The target was a PqqD family protein from Brevibacillus antibioticus, possibly a single domain of it: MNLKYKIMETVSSVDIDGQRYLMDSKTANYFSLDPISIYVWEMLKESNDFETIVIRVVAEYNAQKEDVIVDIQSFIHDLIENGLLKVVS

The starting binder was a nanobody of 118 residues: EVQLQESGGGLVQAGGSLRLSCAASGSTISSYTMGWYRQAPGKQREVVAVISPYGLTKYVDSVKGRFTISRDNAKNTVYLQMNSLKPEDTAVYYCNVRPRVQRGPGEWGKGTLVTVSS

Computed backbone of the complex, before any changes:
């Protein structure tokens, strides 16, 4: 199933000292992302479907598709668990 | 809470090799991203290498082909093998270990100094 996602409207991002922070105005929480997660986050901002993100990450990291799928699923799960992202399809 | 202990820094001649280690304790970190960052005098901290829980790696261009990041989940340890060292690699090297989405700034090591002489 090819899922699509939407970043929650209360979430914004800022770069401070070379690190990416996500800020949720609803909860007043903030979160930091590792550099690999930042790349996927930018793909979520530009594309809402899972298959497109996988294709781009495979190409960027010259990695095995199976490893990329598991990696992206783990990251997306964490975003949803923290209320930063939702499934829209 | 995760505690980080870095080791392996030191003085080395250009062309030499060093292996940095960062041991984590206080939690199993198999689902965490691990990485090495460095800060040279007068410069901002920059990423050197990062490894995801599932083996994806990212390197800064200046170290590609010379440095290798690896992880040993059984030992809760991340390594940075640094080969063909150059004076430009001189910096304090910091370990960072974090979940993919980390509430707050995450856990950083105290740093280990690497000095590469010509």
């Amino acid at each position: 199933m090819n899922l699509k996602y939407k970043i929650m409207e209360t979430v914004s991002s800022v770069d401070i000292d070379g690190q990416r922070y996500l800020m949720d105005s609803k909860t007043a929480n903030y979160f930091s992302l590792d550099p690999i997660s930042i790349y996927v986050w930018e793909m979520l901002k530009e594309s809402n479907d899972f298959e497109t993100i996988v294709i781009r990450v495979v190409a960027e990291y010259n990695a095995q598709k199976e490893d990329v799928i598991v990696d992206i699923q783990s990251f997306i799960h964490d975003l949803i668990e923290n209320g930063l992202l939702k499934v829209v399809s | 809470e995760v505690q980080l202990q870095e080791s392996g820094g030191g003085l080395v001649q250009a062309g030499g090799s060093l292996r940095l280690s960062c041991a984590a304790s206080g939690s199993t970190i198999s689902s965490y991203t691990m990485g090495w960052y460095r800060q040279a005098p007068g410069k901002q901290r920059e990423v050197v290498a990062v490894i995801s829980p599932y083996g994806l790696t990212k390197y800064v261009d200046s170290v590609k082909g010379r440095f290798t990041i690896s992880r040993d989940n059984a030992k809760n340890t991340v390594y940075l093998q640094m080969n063909s060292l150059k004076p430009e690699d001189t910096a304090v090297y910091y370990c960072n270990v974090r979940p993919r989405v980390q509430r707050g700034p995450g856990e950083w090591g105290k740093g280990t100094l690497v000095t590469v002489s010509s």

The site had two parts. The target's helices offered nonpolar residues such as P35, I36, Y61 and F75 around the acidic D71, while a strand running from Y30 to L33, followed by D34, offered backbone for hydrogen bonding. The binder's CDR2 loop lay against the helices, and its CDR3 reached both parts. Residues are numbered sequentially along each chain, without an antibody numbering scheme.

Nothing was tested at the bench; all structures and effects on binding were computed.

## Trial 1: positions 50 and 54

The swaps were V to M at position 50 and Y to T at position 54. The binder's V50 had touched the target's P35 and I36, and Y54 its V70, D71 and S74. The variant was predicted to hold the target about as firmly, and the starting design stayed. M50 kept both contacts, while T54 hydrogen-bonded to the target's D71 and D67 backbone, perhaps compensating for the lost ring.

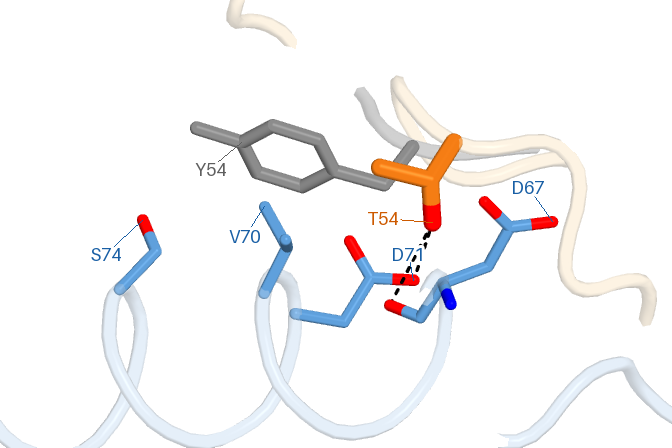
Y to T at position 54 near D67, V70, D71 and S74, with the old side chain gray, the new one orange and target residues blue. The close-ups each come from a single predicted structure, whose polar contacts are dashed; only those that persist from model to model count as bonds in the text.

## Trial 2: positions 57 and 104

Next came T to D at position 57 and G to S at position 104. T57 had only grazed the target's I36 and Y61, whereas G104 had hydrogen-bonded through its backbone to the target's Y30 and S32. The modelled variant behaved as a severely compromised binder. It could not be placed reliably. An added negative charge near an acidic surface, or a side chain at the strand pairing, might have been responsible.

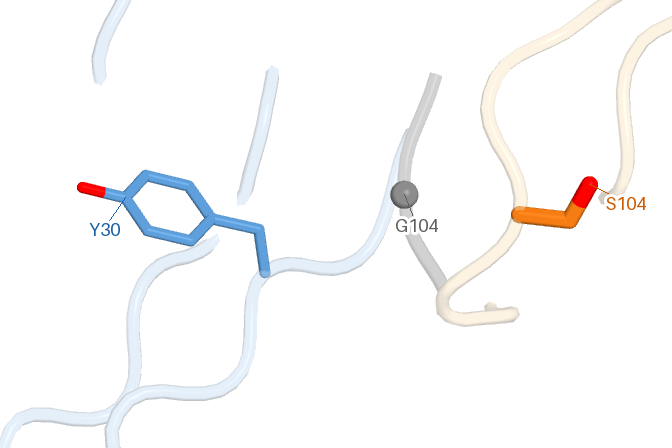
G to S at position 104, beside the target's Y30.

## Trial 3: positions 33 and 54

This trial combined T to D at position 33 with Y to D at position 54. T33 had hydrogen-bonded to the target's D34, and Y54 had rested against its V70, D71 and S74. The pair was expected to weaken the complex greatly. No trustworthy arrangement emerged, plausibly because the target's D34 and D71 repelled the new carboxylates.

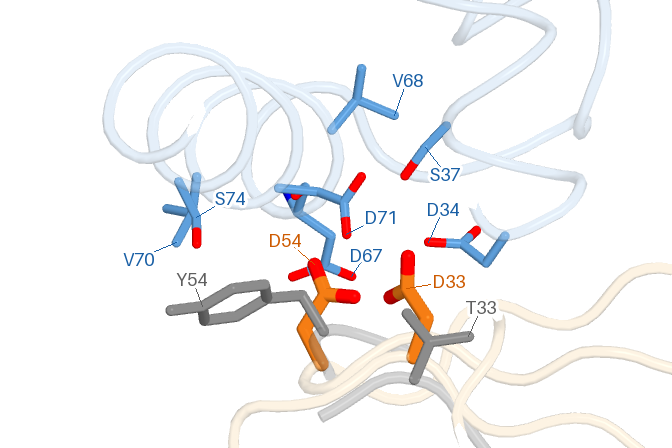
The aspartate swaps at positions 33 and 54, overlaid on the earlier pose near the target's D34, D67 and D71.

## Trial 4: positions 57 and 101

The swaps were T to V at position 57, on the interface's fringe, and V to Y at position 101, where valine had nestled among the target's F31, F75, D78 and L79. Predicted binding deteriorated. Neither new residue kept a consistent contact, and the binder's S52 lost its hydrogen bond to the target's D71. Tyrosine was probably too large for the valine's niche.

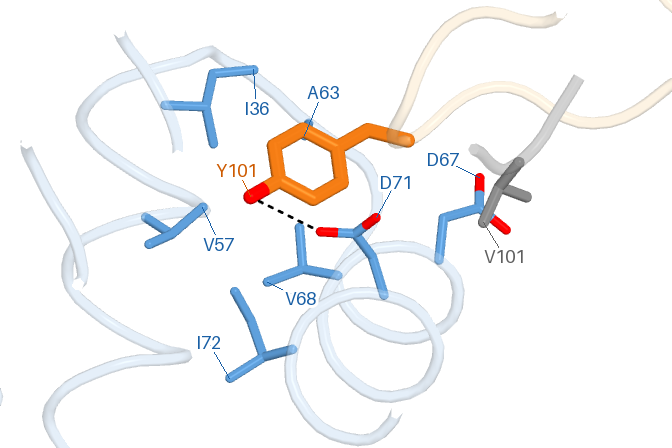
V to Y at position 101, with the old binder overlaid on the new pose and the target's I36, D67 and D71 drawn.

## Trial 5: positions 98 and 103

Here the swaps were R to Q at position 98 and R to G at position 103. R98 had hydrogen-bonded to the target's S32 and L33 backbone and touched D34; R103 had bonded to its N29 and leaned on F31. The computed outcome was a decline in binding. Q98 bonded to the target's D34 backbone, but G103 only brushed Y30 and F31. Uncovering that aromatic surface may have been costly.

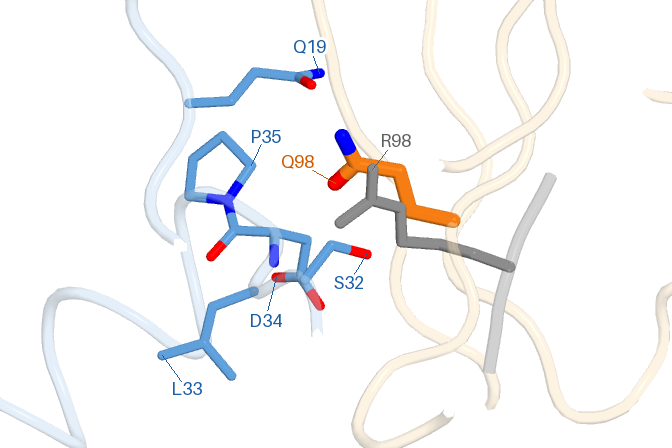
R to Q at position 98, near the target's S32, L33 and D34.

## Trial 6: positions 103 and 105

This trial paired R to Q at position 103, which had contacted the target's N29 and F31, with P to L at position 105, which had rested on its Y30. The binder was predicted to hold the target less firmly. Q103 kept both partners, but L105 moved to the target's Y21, and the binder's G104 lost its backbone bond with Y30. Proline's ring may have been holding the loop in register.

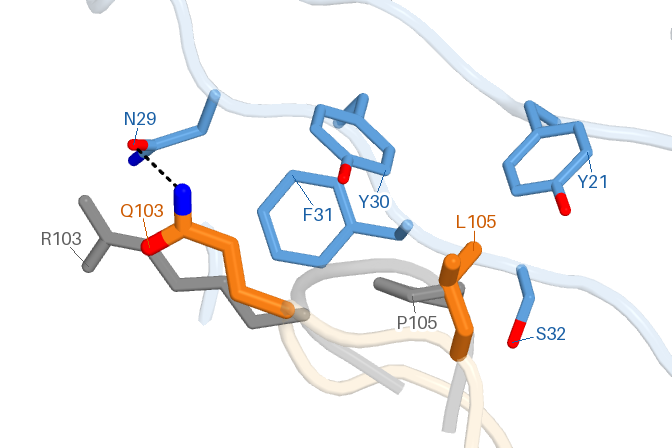
R to Q at position 103 and P to L at position 105, near the target's Y21, N29, Y30 and F31.

## Trial 7: positions 56 and 99

The swaps were L to I at position 56 and P to R at position 99. L56 had sat among the target's I36, Y61, D67, V68 and D71; P99 had no lasting contact. The modelled variant behaved as an improved binder and became the best design so far, so both swaps were carried forward. I56 kept all those neighbours except D67, and R99 found no regular partner. The contacts did not explain the gain.

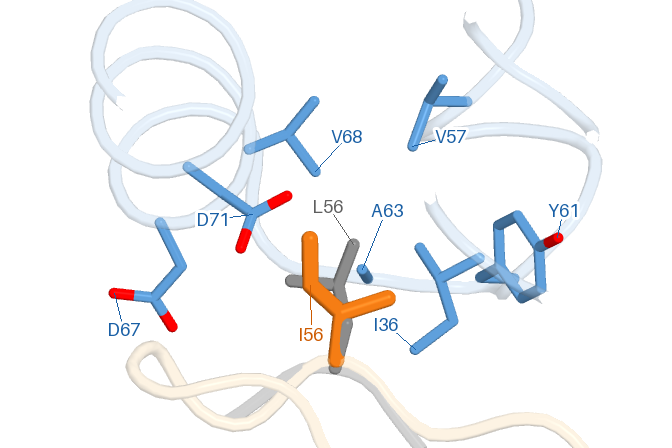
L to I at position 56, among the target's I36, Y61, D67, V68 and D71.

## Trial 8: positions 56 and 104

Next were I to V at position 56, in the nonpolar patch around the target's I36, and G to A at position 104, whose backbone had bonded to the target's Y30 and S32. These were expected to weaken the complex. V56 no longer reached I36, and A104 merely skimmed S32. Removing a carbon from the patch and adding one at the strand could each have hurt.

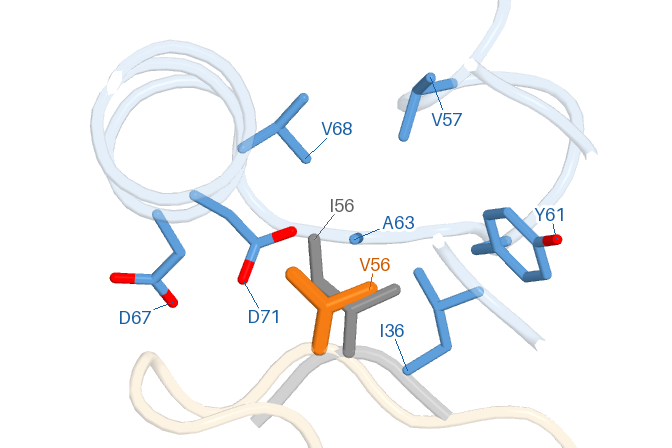
I to V at position 56, near the target's I36, Y61, V68 and D71.

## Trial 9: positions 98 and 104

The swaps were R to K at position 98 and G to V at position 104. In the best design so far, R98 had hydrogen-bonded to the target's Q19 and S32, and G104 to its Y30 and S32. Predicted binding deteriorated sharply. The variant's placement was too uncertain to read contacts from. Lysine kept the charge, but branched valine may have crowded the strand.

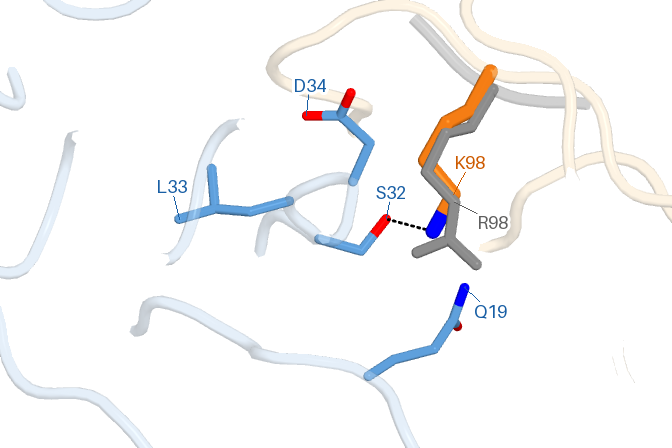
R to K at position 98, near the target's Q19, S32 and D34.

## Trial 10: positions 98 and 104

The same two residues, both hydrogen-bonding to the target's S32, became the subject of another pair: R to H at position 98 and G to L at position 104. The computed result was a steep decline in binding. Yet H98 bonded to the target's S32 and D34 backbone, and L104 touched Y21, Y30, F31 and S32 while keeping the Y30 backbone bond. The binder's V47 and K58 left the target's P35, suggesting that the new contacts came at the expense of the overall fit.

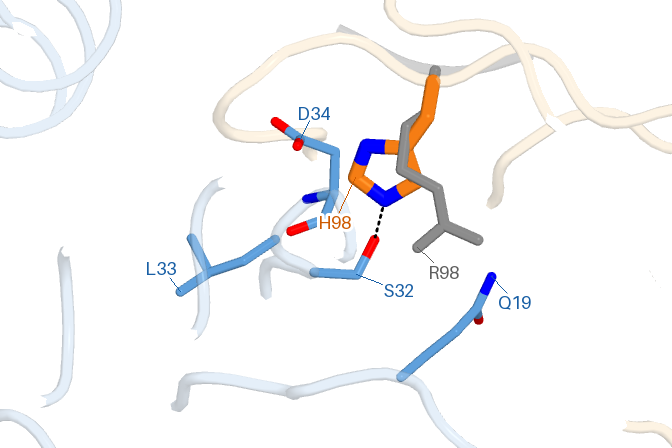
R to H at position 98, near the target's S32, L33 and D34.

## Trial 11: positions 104 and 106

This trial combined G to S at position 104, the strand-pairing residue, with G to N at position 106, which had grazed the target's S32. The variant was predicted to hold the target about as firmly, and was not kept. S104 lost the strand bonds, but N106 hydrogen-bonded to the target's Q19, possibly offsetting the loss. Glycine at position 104 was therefore not an absolute requirement.

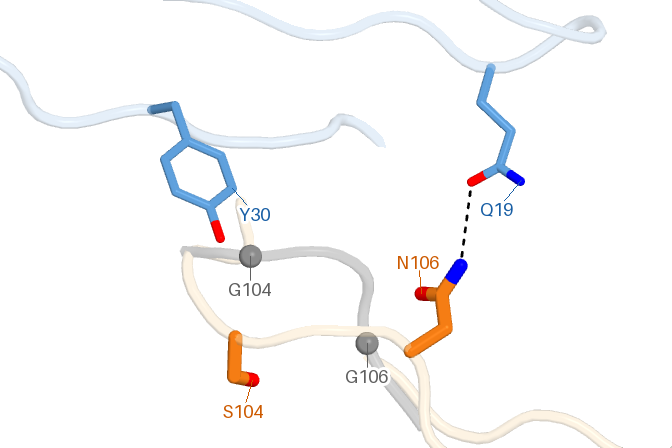
G to S at position 104 and G to N at position 106, near the target's Q19 and Y30.

## Trial 12: positions 103 and 104

The swaps were R to W at position 103, which had leaned on the target's F31, and G to L at position 104, which had bonded to its Y30 and S32. The modelled variant behaved as a badly compromised binder. W103 shifted to Y30, and L104 lost the backbone bonds. Two bulky neighbours probably could not lie close against the strand.

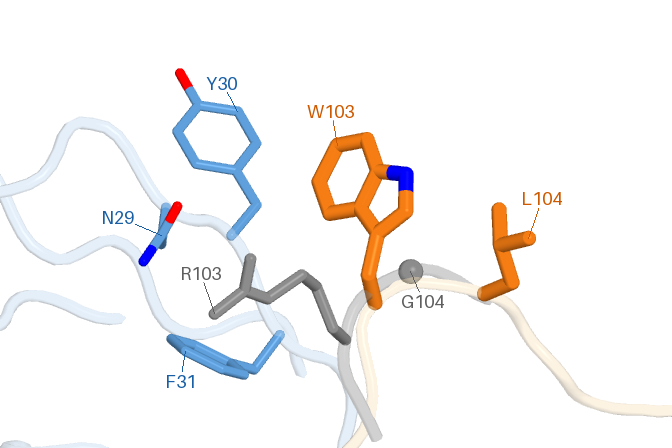
R to W at position 103 and G to L at position 104, near the target's N29, Y30 and F31.

## Trial 13: positions 33 and 104

Here T to I at position 33 accompanied G to S at position 104. T33 had hydrogen-bonded to the target's D34, and G104 to its Y30 and S32. The pair was expected to weaken the complex substantially. I33 still touched D34 but could not bond to it, and S104 kept only the S32 bond. Since serine had been tolerated in trial 11, the missing hydroxyl at position 33 was a suspect, as was the absence of N106.

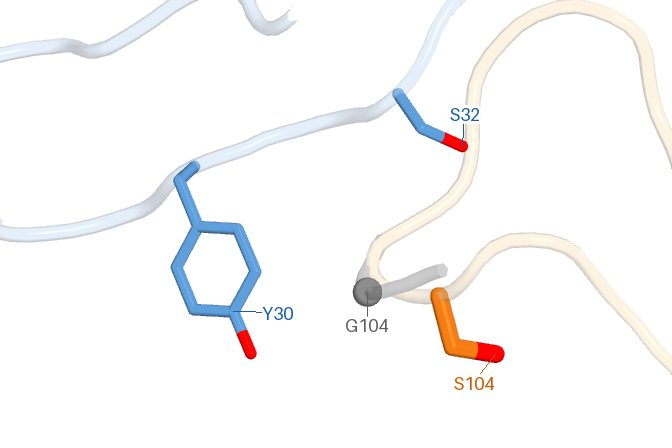
G to S at position 104, near the target's Y30 and S32.

## Trial 14: positions 52 and 98

The swaps were S to T at position 52, which had hydrogen-bonded to the target's D71, and R to Q at position 98, which had bonded to its Q19 and S32. Predicted binding improved, and both swaps entered the best design so far. T52 kept the bond and added packing against the target's I36 and D71, while Q98 bonded to the S32 backbone and still touched D34. Threonine's extra methyl plausibly helped. Q98 had also appeared in the weaker trial 5, so its own contribution remained unclear.

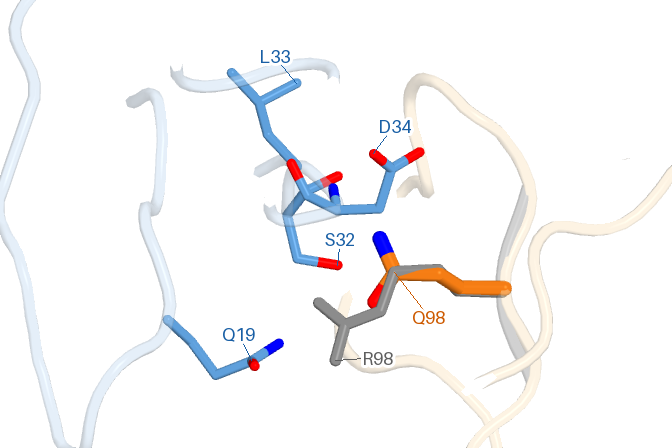
R to Q at position 98, near the target's Q19, S32 and D34.

## Trial 15: positions 50 and 100

Next came V to Y at position 50, against the target's P35 and I36, and R to L at position 100. R100 had formed salt bridges with the target's D34 and D71, bonded to S37 and touched F75. The computed outcome was a large decline in binding. No dependable complex was found. Leucine could not satisfy those polar groups, and tyrosine may have overfilled the space at position 50.

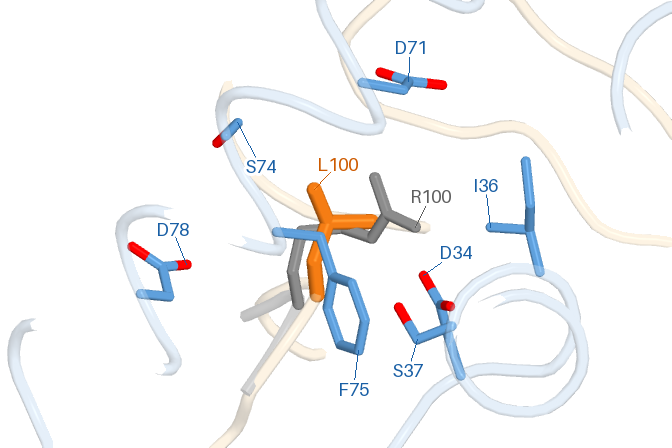
R to L at position 100, among the target's D34, S37, D71 and F75.

## Trial 16: positions 56 and 103

The swaps were I to Y at position 56, among the target's I36, Y61, V68 and D71, and R to N at position 103, against its N29 and F31. The binder was predicted to hold the target less firmly. N103 kept only F31. Y56 reached further, to the target's V57 and A63, and bonded to D71, but the binder's T52 lost its own D71 bond and R100 left F75. The ring seemed to gain contacts by displacing others.

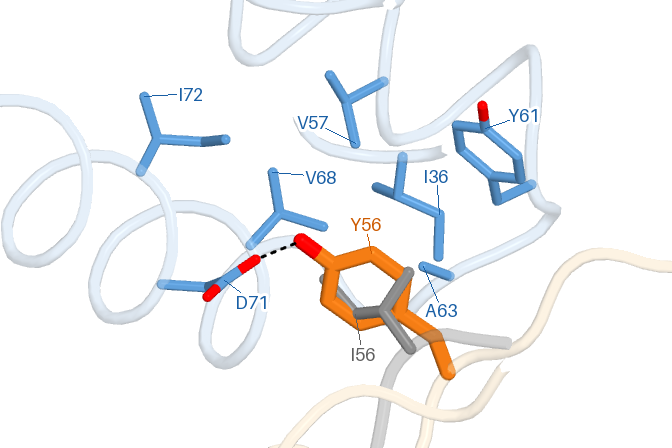
I to Y at position 56, near the target's I36, V57, Y61, A63 and D71.

## Trial 17: positions 57 and 103

This trial paired T to I at position 57, which had brushed the target's I36 and Y61, with R to P at position 103, which had touched its N29 and F31. The modelled variant behaved as an improved binder and became the best design so far, with both swaps retained. I57 stayed peripheral, P103 rested on F31, and the binder's I56 regained the target's D67. Proline may have stiffened the loop in a useful shape, though the contacts alone explained little.

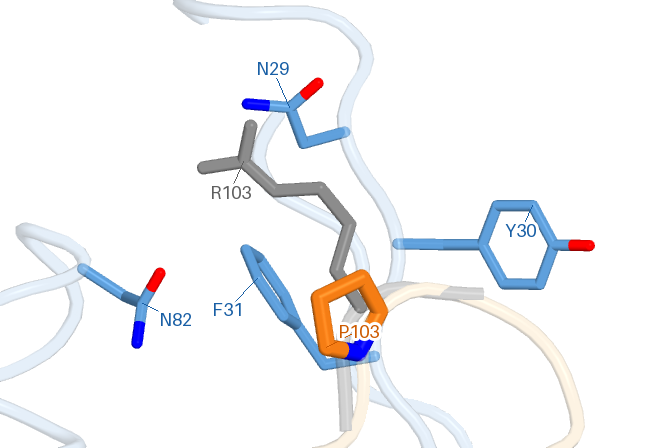
R to P at position 103, near the target's N29, Y30 and F31.

## Trial 18: positions 28 and 100

The swaps were T to S at position 28, which had no persistent contact, and R to H at position 100, which had bridged the target's D34 and D71. They were expected to leave the complex essentially unchanged, and were not adopted. S28 remained uninvolved. H100 hydrogen-bonded to the target's D34, S37 and D71 and touched F75, suggesting that hydrogen bonds could stand in for the salt bridges.

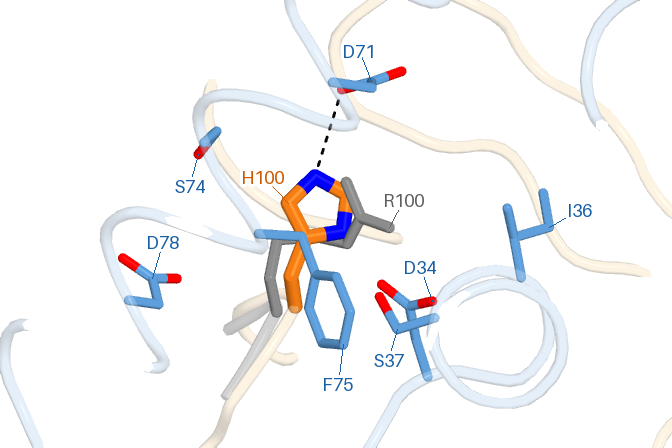
R to H at position 100, among the target's D34, S37, D71 and F75.

## What the predictions favored

The best design overall came from trial 17 and carried T52, I56, I57, Q98, R99 and P103. It was predicted to bind far better than the starting nanobody, with a confidently modelled interface.

Its sequence was: EVQLQESGGGLVQAGGSLRLSCAASGSTISSYTMGWYRQAPGKQREVVAVITPYGIIKYVDSVKGRFTISRDNAKNTVYLQMNSLKPEDTAVYYCNVQRRVQPGPGEWGKGTLVTVSS

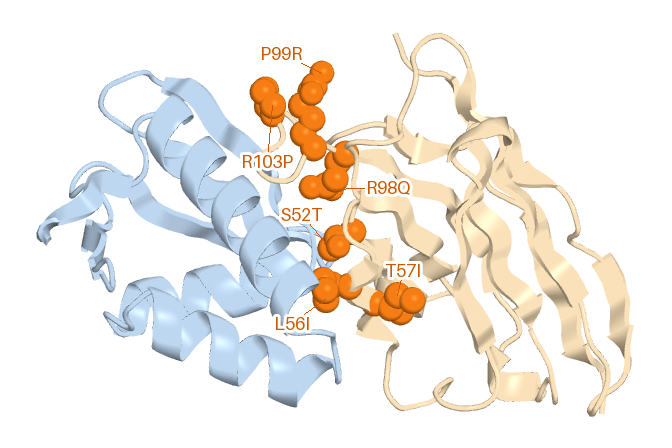
The final complex, with the target pale blue, the binder pale orange and side chains differing from the start as orange spheres.

Because swaps always came in pairs, individual preferences remained inferences. At the target's acidic D34 and D71, the predictions favored hydrogen-bond donors: threonine at binder positions 33 and 52, and arginine or histidine at 100. Glutamine at 98 suited the nearby strand. The target's nonpolar patches favored moderately sized aliphatic side chains: valine or methionine at binder position 50, isoleucine at 56 and valine at 101. Along the target's strand, the favored arrangement was backbone pairing through the binder's Q102 and G104, with P103 and P105 covering the target's F31 and Y30.

The predictions argued against aspartate near the acidic surface, purely nonpolar residues at binder positions 33 and 100, tyrosine at 50, 56 or 101, and replacing G104, especially with anything bulky. They favored side chains that fitted without disturbing their neighbours over those that simply touched more of the target.